# Designing an antibody against a DUF2442 domain-containing protein

The target was a DUF2442 domain-containing protein from the Terrabacteria group, possibly a single domain of it. The binder was an antibody Fv, numbered sequentially along each chain.

Target sequence: MLNFPNVKHVSPLPEQRIEIQYENGETKIFDVSPYIKGSWYGQLANPDIFATVHPAGDTVMWRDGQDIAPHELYELSTPA

Starting design: VH: EVQLVQSGPELKKPGASVKVSCKASGYNFLNFGINWVRQAPGQGLEWMGWINTLAGKPTYADDFKGRFVFSLDTSVSTAYLQISSLKAEDTAVYYCERATLWDNWGQGTLVTVSS VL: DIQVTQSPSSLSASVGDRVTITCITSTDIRKFLNWYQQKPGKVPKLLISGASNLQPGVPSRFSGSGSGTDFTLTISSLQPEDVATYYCLQFRFLPLTFGQGTKVEIK

Predicted starting complex, target first:
């Protein structure tokens, strides 16, 4: 079982991106826009909901429970 | 429209090699990884691993470390699965699938290994 | 590695019956579970993402529920075109793990 670092802080960025500070010291940028479709994840298109992003262990979560698979968040993000 | 189009079926002898291609279109190839999934005849789905298309970094499930190699040619938006030293038990349909959202599958490539 | 135990392995039901398929995971995967339908000779098709999110174009008789370790796919009224094998997939942890599959047939 592969493990990924815990998220220490996360901040919303323009263009439906997030900046992630991991507890291992890395800072990475993740593009959420490809996820924002359908009835569940499409809610993240609302800026007020998008801004609710917060750490959730090895991933992030929005107010209503939307989250991203930890390996996708870590591996598909780019260094800041 | 997102599409993943795989190469055609292969008939191989034990000990040979095969390279399956998976050409992506309709999206930015570098934004999503590619999963590889195996299905032996009459059997279930088995995750083989994935390749991070941005970094070119493969991750393999334990049973697929060794003879199985994932690679990319980003200039043509194509992922590859190479299987060396083919065995009869490698006979299966091999699928590529876009890693994020899990909603786009290639049509599958039947690899048959028979003496 | 995360074990995913899918049950039953097969079932036979009449048109109109309520069908329930379960997946139980060896550790908490929150809602990182998908359900797929694979008809004979076809590629798998995503029905339900994130445990409960019905995909576009999927009939409303399909629903998913659960979180943590216990997950259910329900077909409220089985139809002839629902003959298929159904798989769950956990995707919280690597390696990703499919359930063994549930073959659904009509009596």

The site centred on two target stretches of helix and loop, Pro34 to Tyr41 and Asp67 to Leu76. All structures and changes in binding were computed, and none was measured. Each trial was built on and compared with the reference, the best design so far.

## Trial 1

Heavy-chain Phe32 to Tyr, Thr100 to Val and Trp102 to Tyr together had a positive predicted effect and became the reference. In CDR-H3, Tyr102 hydrogen-bonded to target Glu72, which tryptophan had only grazed. Tyr32 stayed against target Pro34, and Val100 offered target Tyr35 a less polar neighbour. The new bond plausibly helped, although no substitution was tested alone.

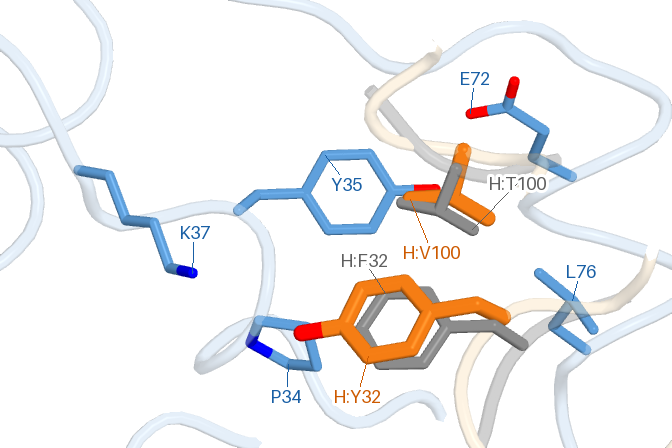
Heavy-chain Thr100 to Val and Phe32 to Tyr near target Pro34 and Tyr35, with old side chains gray, new ones orange and target residues blue. Here and below, any dashes link polar atoms that lie close in one sampled model; the text counts only contacts that most of the models share.

## Trial 2

Light-chain Arg30 to Ala, Phe32 to Met and Leu94 to Lys were predicted to destabilize the complex greatly. No reliable pose emerged. The likely costs were Arg30's salt bridge to target Asp67, the aromatic ring against target Asp67 to Ala69, and a nonpolar contact with target Leu2 and His71.

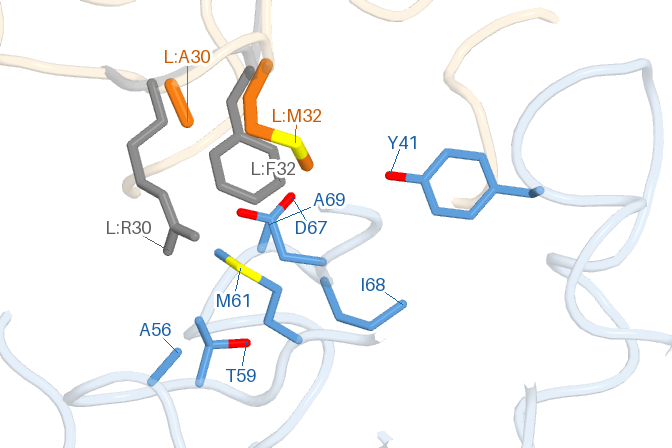
Light-chain Phe32 to Met and Arg30 to Ala, overlaid on the earlier pose near target Asp67, Ile68 and Ala69.

## Trial 3

With heavy-chain Asn31 to Tyr and Tyr102 to Val, plus light-chain Leu94 to Ile, predicted affinity was lower. Valine could not hydrogen-bond to target Glu72, and Ile94 kept target His71 but released Leu2. The pose shifted, and heavy-chain Lys57 lost its salt bridge to target Glu75.

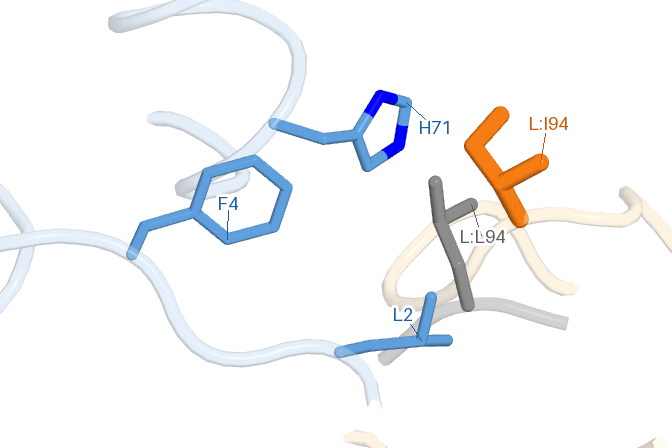
Light-chain Leu94 to Ile near target Leu2, Phe4 and His71.

## Trial 4

Heavy-chain Thr59 to Pro and Leu101 to Asp, with light-chain Leu94 to Gly, came out far behind in the prediction. The binder could not be placed confidently. Glycine removed the side chain that had met target Leu2 and His71, while proline may have distorted CDR-H2.

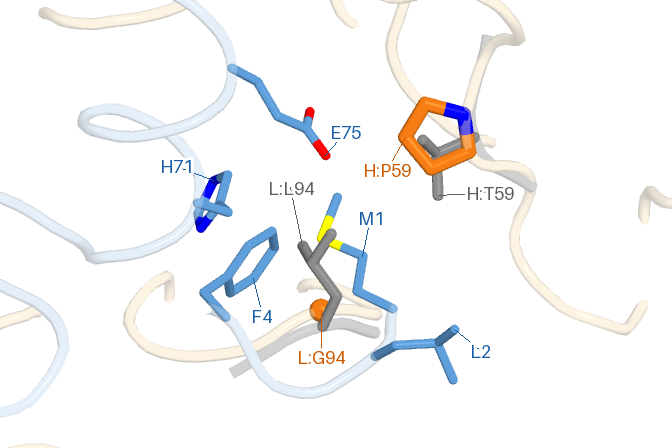
Light-chain Leu94 to Gly and heavy-chain Thr59 to Pro near target Leu2 and His71.

## Trial 5

Heavy-chain Leu101 to Pro, with light-chain Lys31 to Arg and Leu94 to Ile, was predicted to stabilize the complex, and all three were kept. Pro101 settled against target Pro34, Arg31 reached target Trp40, and Ile94 held target His71. Heavy-chain Val100 gained target Leu76, and heavy-chain Asp103 formed a salt bridge with target Lys37. Proline may have stiffened CDR-H3 in a shape that suited its neighbours.

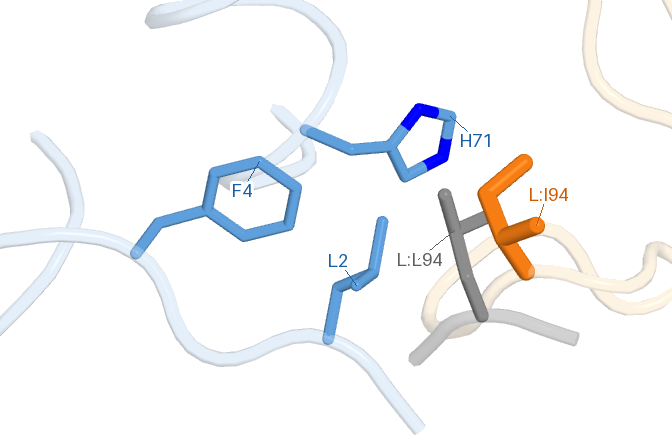
Light-chain Leu94 to Ile beside target His71, Leu2 and Phe4.

## Trial 6

For light-chain Arg31 to Lys and Leu96 to Ile, the predicted effect was negative. Lys31 still met target Trp40, and position 96 remained marginal to target His71. Arginine's flat guanidinium group may suit an indole ring better, but the contacts did not explain the loss.

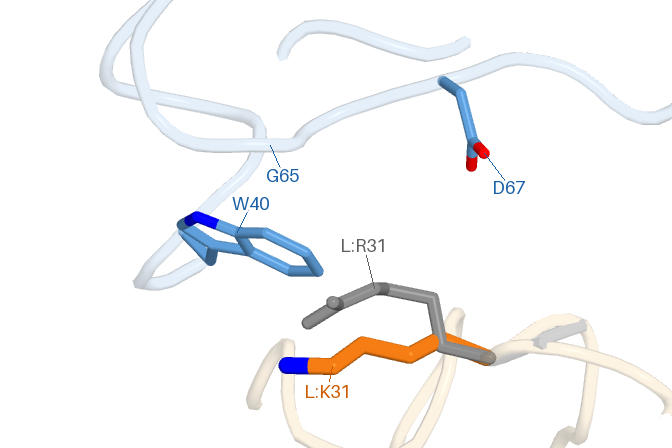
Light-chain Arg31 to Lys near target Trp40 and Asp67.

## Trial 7

Heavy-chain Tyr102 to His, with light-chain Phe32 to Tyr and Gln55 to Asp, left predicted affinity about level, so the reference stayed. His102 preserved the hydrogen bond to target Glu72 with less packing. Tyr32 added hydrogen bonds to target Asp67 and the Ile68 backbone, and Asp55 paired with target Lys37. These polar gains may only have repaid the cost of shedding water.

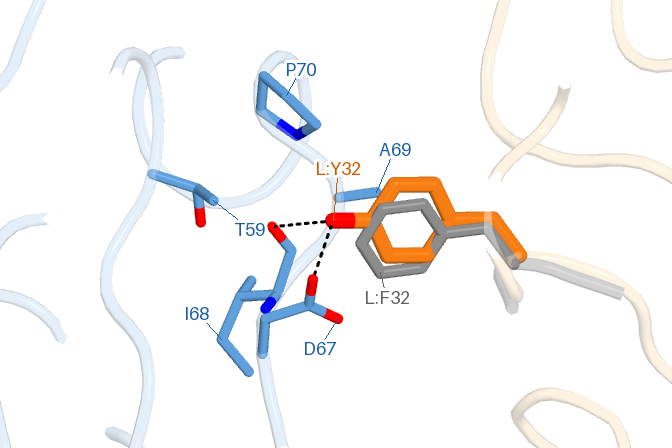
Light-chain Phe32 to Tyr beside target Asp67 to Pro70.

## Trial 8

A variant with heavy-chain Pro101 to Glu and Tyr102 to Val, plus light-chain Ile94 to Thr, was predicted to bind much more weakly. Glu101 traded target Pro34 for Tyr35, Val102 abandoned target Glu72, and heavy-chain Val100 lost target Glu72 and Leu76, suggesting a rearranged CDR-H3. The smaller, polar Thr94 only skimmed target His71.

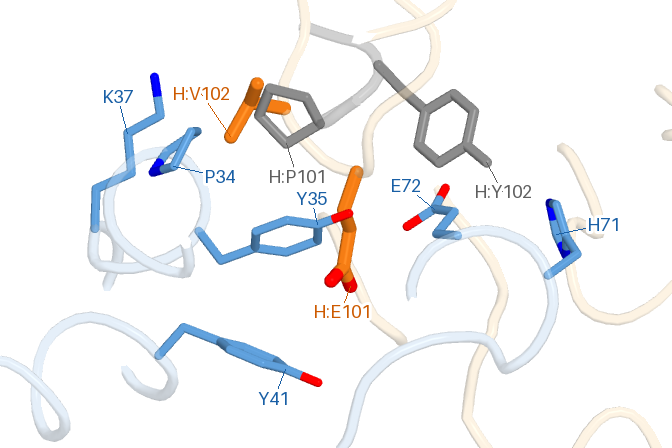
Heavy-chain Pro101 to Glu and Tyr102 to Val near target Pro34, Tyr35, Lys37 and Glu72.

## Trial 9

Heavy-chain Leu54 to Ile, with light-chain Arg92 to Gln and Phe93 to Leu, was neutral in the prediction and was not kept. Ile54 met target Thr78 as leucine had, and position 92 stayed peripheral. Leu93 gave up target Met1, hinting that this terminal contact mattered little.

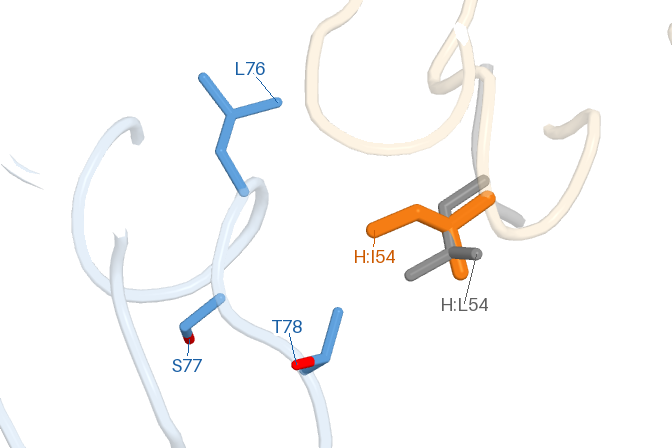
Heavy-chain Leu54 to Ile near target Leu76, Ser77 and Thr78.

## Trial 10

Heavy-chain Pro101 to Leu and light-chain Phe91 to Trp came out behind in the prediction. Leu101 moved from target Pro34 to Lys37, and heavy-chain Val100 again lost target Glu72 and Leu76. The larger Trp91 reached no new partner, and its backbone no longer hydrogen-bonded to target His71.

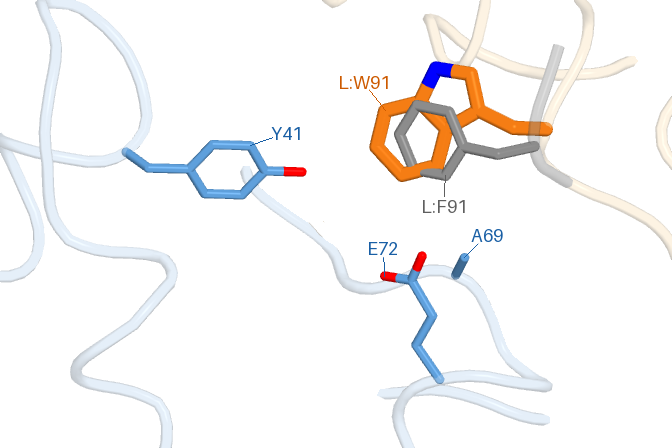
Light-chain Phe91 to Trp near target Tyr41, Ala69 and Glu72.

## Trial 11

Heavy-chain Asp103 to Phe and light-chain Ser52 to Pro had a strongly negative predicted effect. Neither new residue made lasting contact with the target. Losing Asp103's salt bridge to target Lys37 was a likely cause, though proline could also have disturbed CDR-L2 beside target Ser39 and Trp40.

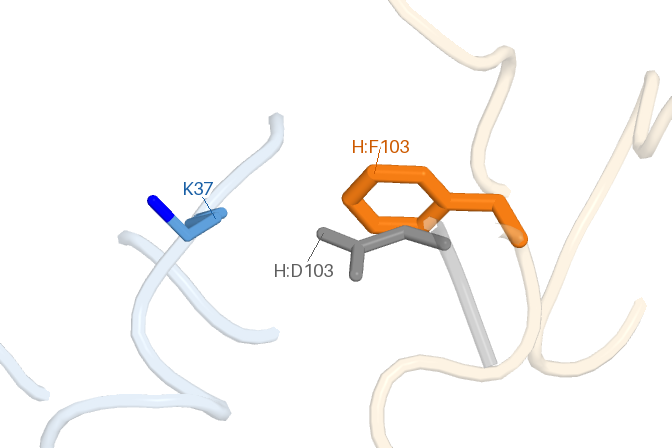
Heavy-chain Asp103 to Phe near target Lys37.

## Trial 12

With heavy-chain Asn31 to Gly and Leu54 to Arg, the design was predicted to bind more tightly and became the reference. Position 31 still only brushed target Leu76, and Arg54 lay against target Thr78 as leucine had. Light-chain Phe91 even lost its backbone hydrogen bond to target His71, so the contacts left the gain unexplained.

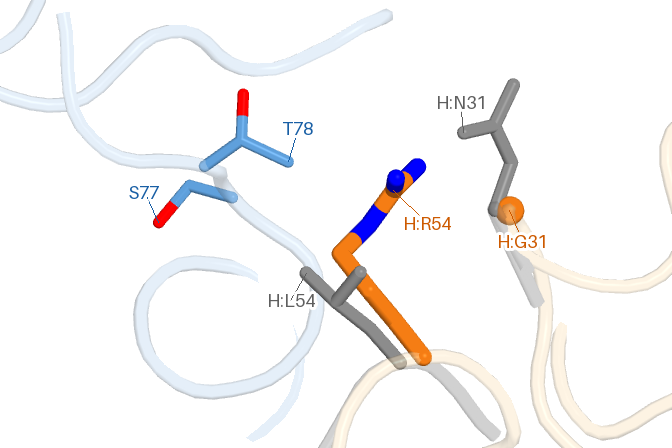
Heavy-chain Leu54 to Arg and Asn31 to Gly, with target Ser77 and Thr78.

## Trial 13

Heavy-chain Tyr32 to Trp, with light-chain Pro56 to Leu and Phe91 to Trp, gave much lower predicted affinity. Trp32 added target Asp31, but heavy-chain Pro101 lost target Pro34. Leu56 left target Lys37, and light-chain Asn53 lost its hydrogen bond to that residue's backbone. The bulkier side chains may have crowded an already close fit.

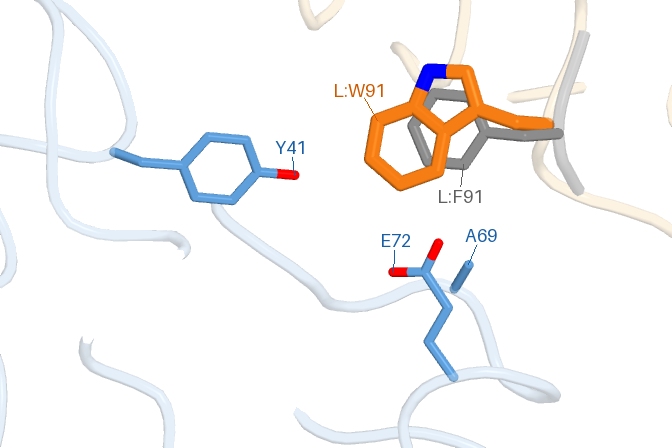
Light-chain Phe91 to Trp beside target Ala69, Glu72 and Tyr41.

## Trial 14

Heavy-chain Pro101 to His and light-chain Ile94 to Leu were predicted to destabilize the complex. His101 hydrogen-bonded to the target Pro34 backbone, and Leu94 engaged target Leu2 and Phe4. These additions apparently could not offset losing the proline's packing and heavy-chain Val100's contacts with target Glu72 and Leu76.

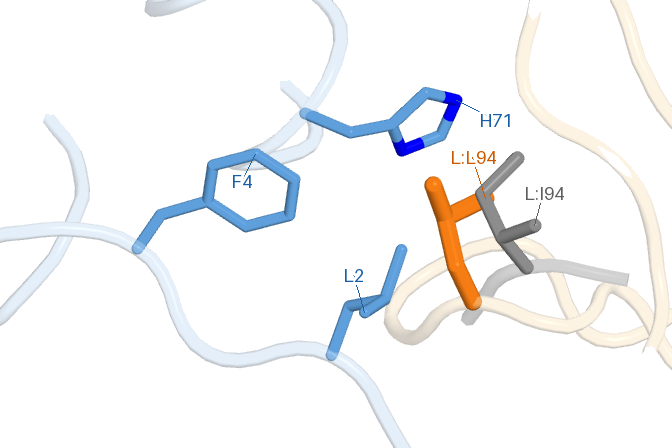
Light-chain Ile94 to Leu near target Leu2, Phe4 and His71.

## Trial 15

The combination of heavy-chain Pro101 to Phe with light-chain Phe32 to Tyr and Asn53 to Ser was predicted to bind far more weakly. Asn53 had hydrogen-bonded to the target backbone at Lys37 and Ser39 to Tyr41, whereas the shorter serine merely grazed Trp40. Heavy-chain Val100 lost target Glu72 and Leu76 once more. Tyr32, seen earlier in a neutral variant, seemed the least likely cause.

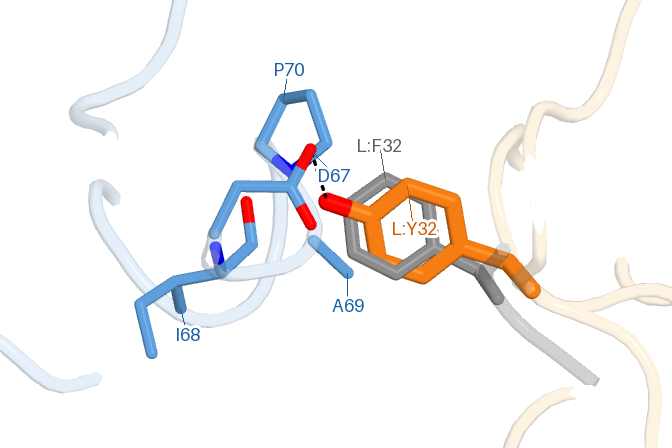
Light-chain Phe32 to Tyr near target Asp67, Ile68, Ala69 and Pro70.

## Trial 16

Predicted affinity was far lower with heavy-chain Pro101 to His and light-chain Phe91 to Thr. His101 left target Pro34 for Lys37, and the small Thr91 gave up the ring's packing against target Ala69 and Glu72. The drop exceeded that of the other His101 variant, suggesting that the ring mattered.

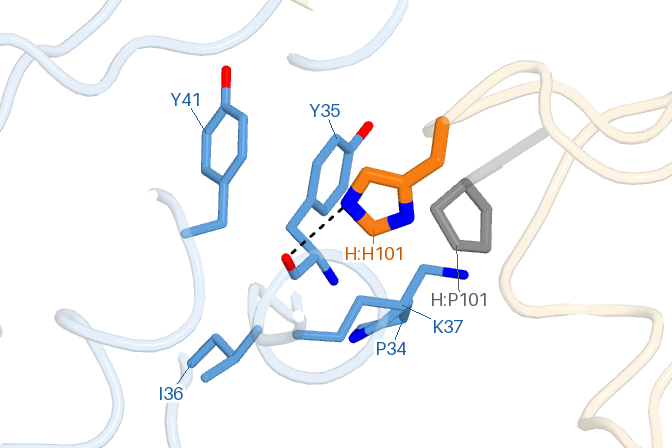
Heavy-chain Pro101 to His near target Pro34, Tyr35 and Lys37.

## Trial 17

Heavy-chain Tyr32 to Phe and Asn52 to Arg, with light-chain Pro56 to Ile, came out behind in the prediction. Phe32 retained target Pro34, while Arg52 exchanged a hydrogen bond to the target Glu75 backbone for a salt bridge with its side chain. Ile56 loosened the contact with target Lys37, a possible cause shared with the earlier leucine there.

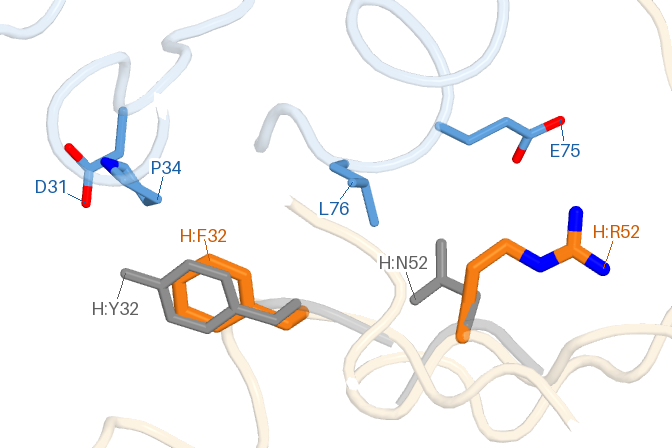
Heavy-chain Tyr32 to Phe and Asn52 to Arg near target Pro34 and Glu75.

## Trial 18

Heavy-chain Trp50 to Tyr, Asn52 to His and Tyr102 to Lys made no clear difference to predicted affinity, and the reference stood. Tyr50 lost most of the packing against target Glu75 and Leu76. His52 kept the hydrogen bond to the target Glu75 backbone and Lys102 formed a salt bridge with target Glu72, perhaps compensating.

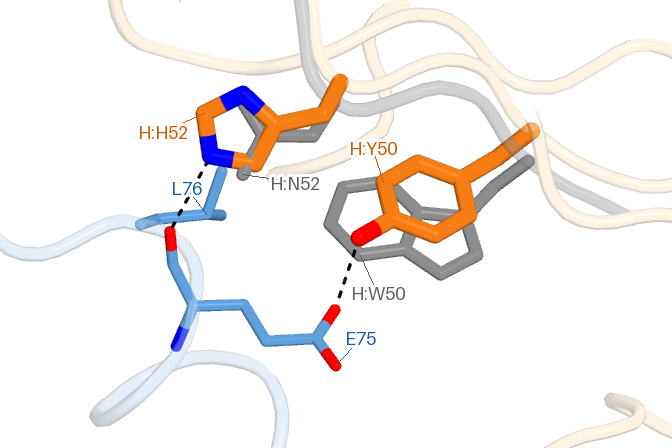
Heavy-chain Trp50 to Tyr and Asn52 to His near target Glu75 and Leu76.

## The best design and what the target wants

The trial 12 design was best overall, with a confidently modelled interface and far higher predicted affinity than the start. It had acquired heavy-chain Gly31, Tyr32, Arg54, Val100, Pro101 and Tyr102, and light-chain Arg31 and Ile94.

Final design: VH: EVQLVQSGPELKKPGASVKVSCKASGYNFLGYGINWVRQAPGQGLEWMGWINTRAGKPTYADDFKGRFVFSLDTSVSTAYLQISSLKAEDTAVYYCERAVPYDNWGQGTLVTVSS VL: DIQVTQSPSSLSASVGDRVTITCITSTDIRRFLNWYQQKPGKVPKLLISGASNLQPGVPSRFSGSGSGTDFTLTISSLQPEDVATYYCLQFRFIPLTFGQGTKVEIK

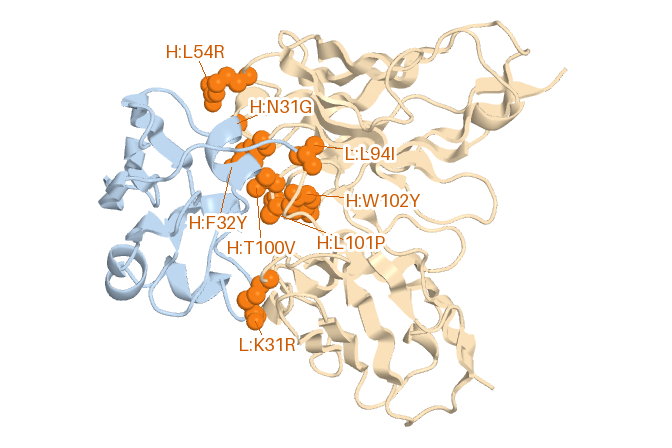
The final complex, with the target pale blue, the binder pale orange and side chains that differ from the start as orange spheres.

Because substitutions always came in groups, preferences at single positions remain inferences. In the heavy chain, the predictions favored a compact nonpolar residue at 100 against target Tyr35, Glu72 and Leu76, and proline at 101 alongside Tyr32 against target Pro34. They also favored a hydrogen-bond donor or positive charge at 102 for target Glu72, and aspartate at 103 for target Lys37.

In the light chain, they favored an aromatic ring at 32 along target Asp67 to Pro70, phenylalanine at 91 against target Ala69 and Glu72, and a branched hydrophobic residue at 94 against target His71. The target's Lys37 to Tyr41 stretch was best served by light-chain Arg31, Asn53 and Pro56.

The predictions argued against replacing heavy-chain Pro101, removing the partners of target Glu72 and Lys37, and enlarging or shrinking light-chain Phe91. Extra hydrogen bonds, salt bridges or contacts with the target's N-terminus did not reliably raise predicted affinity.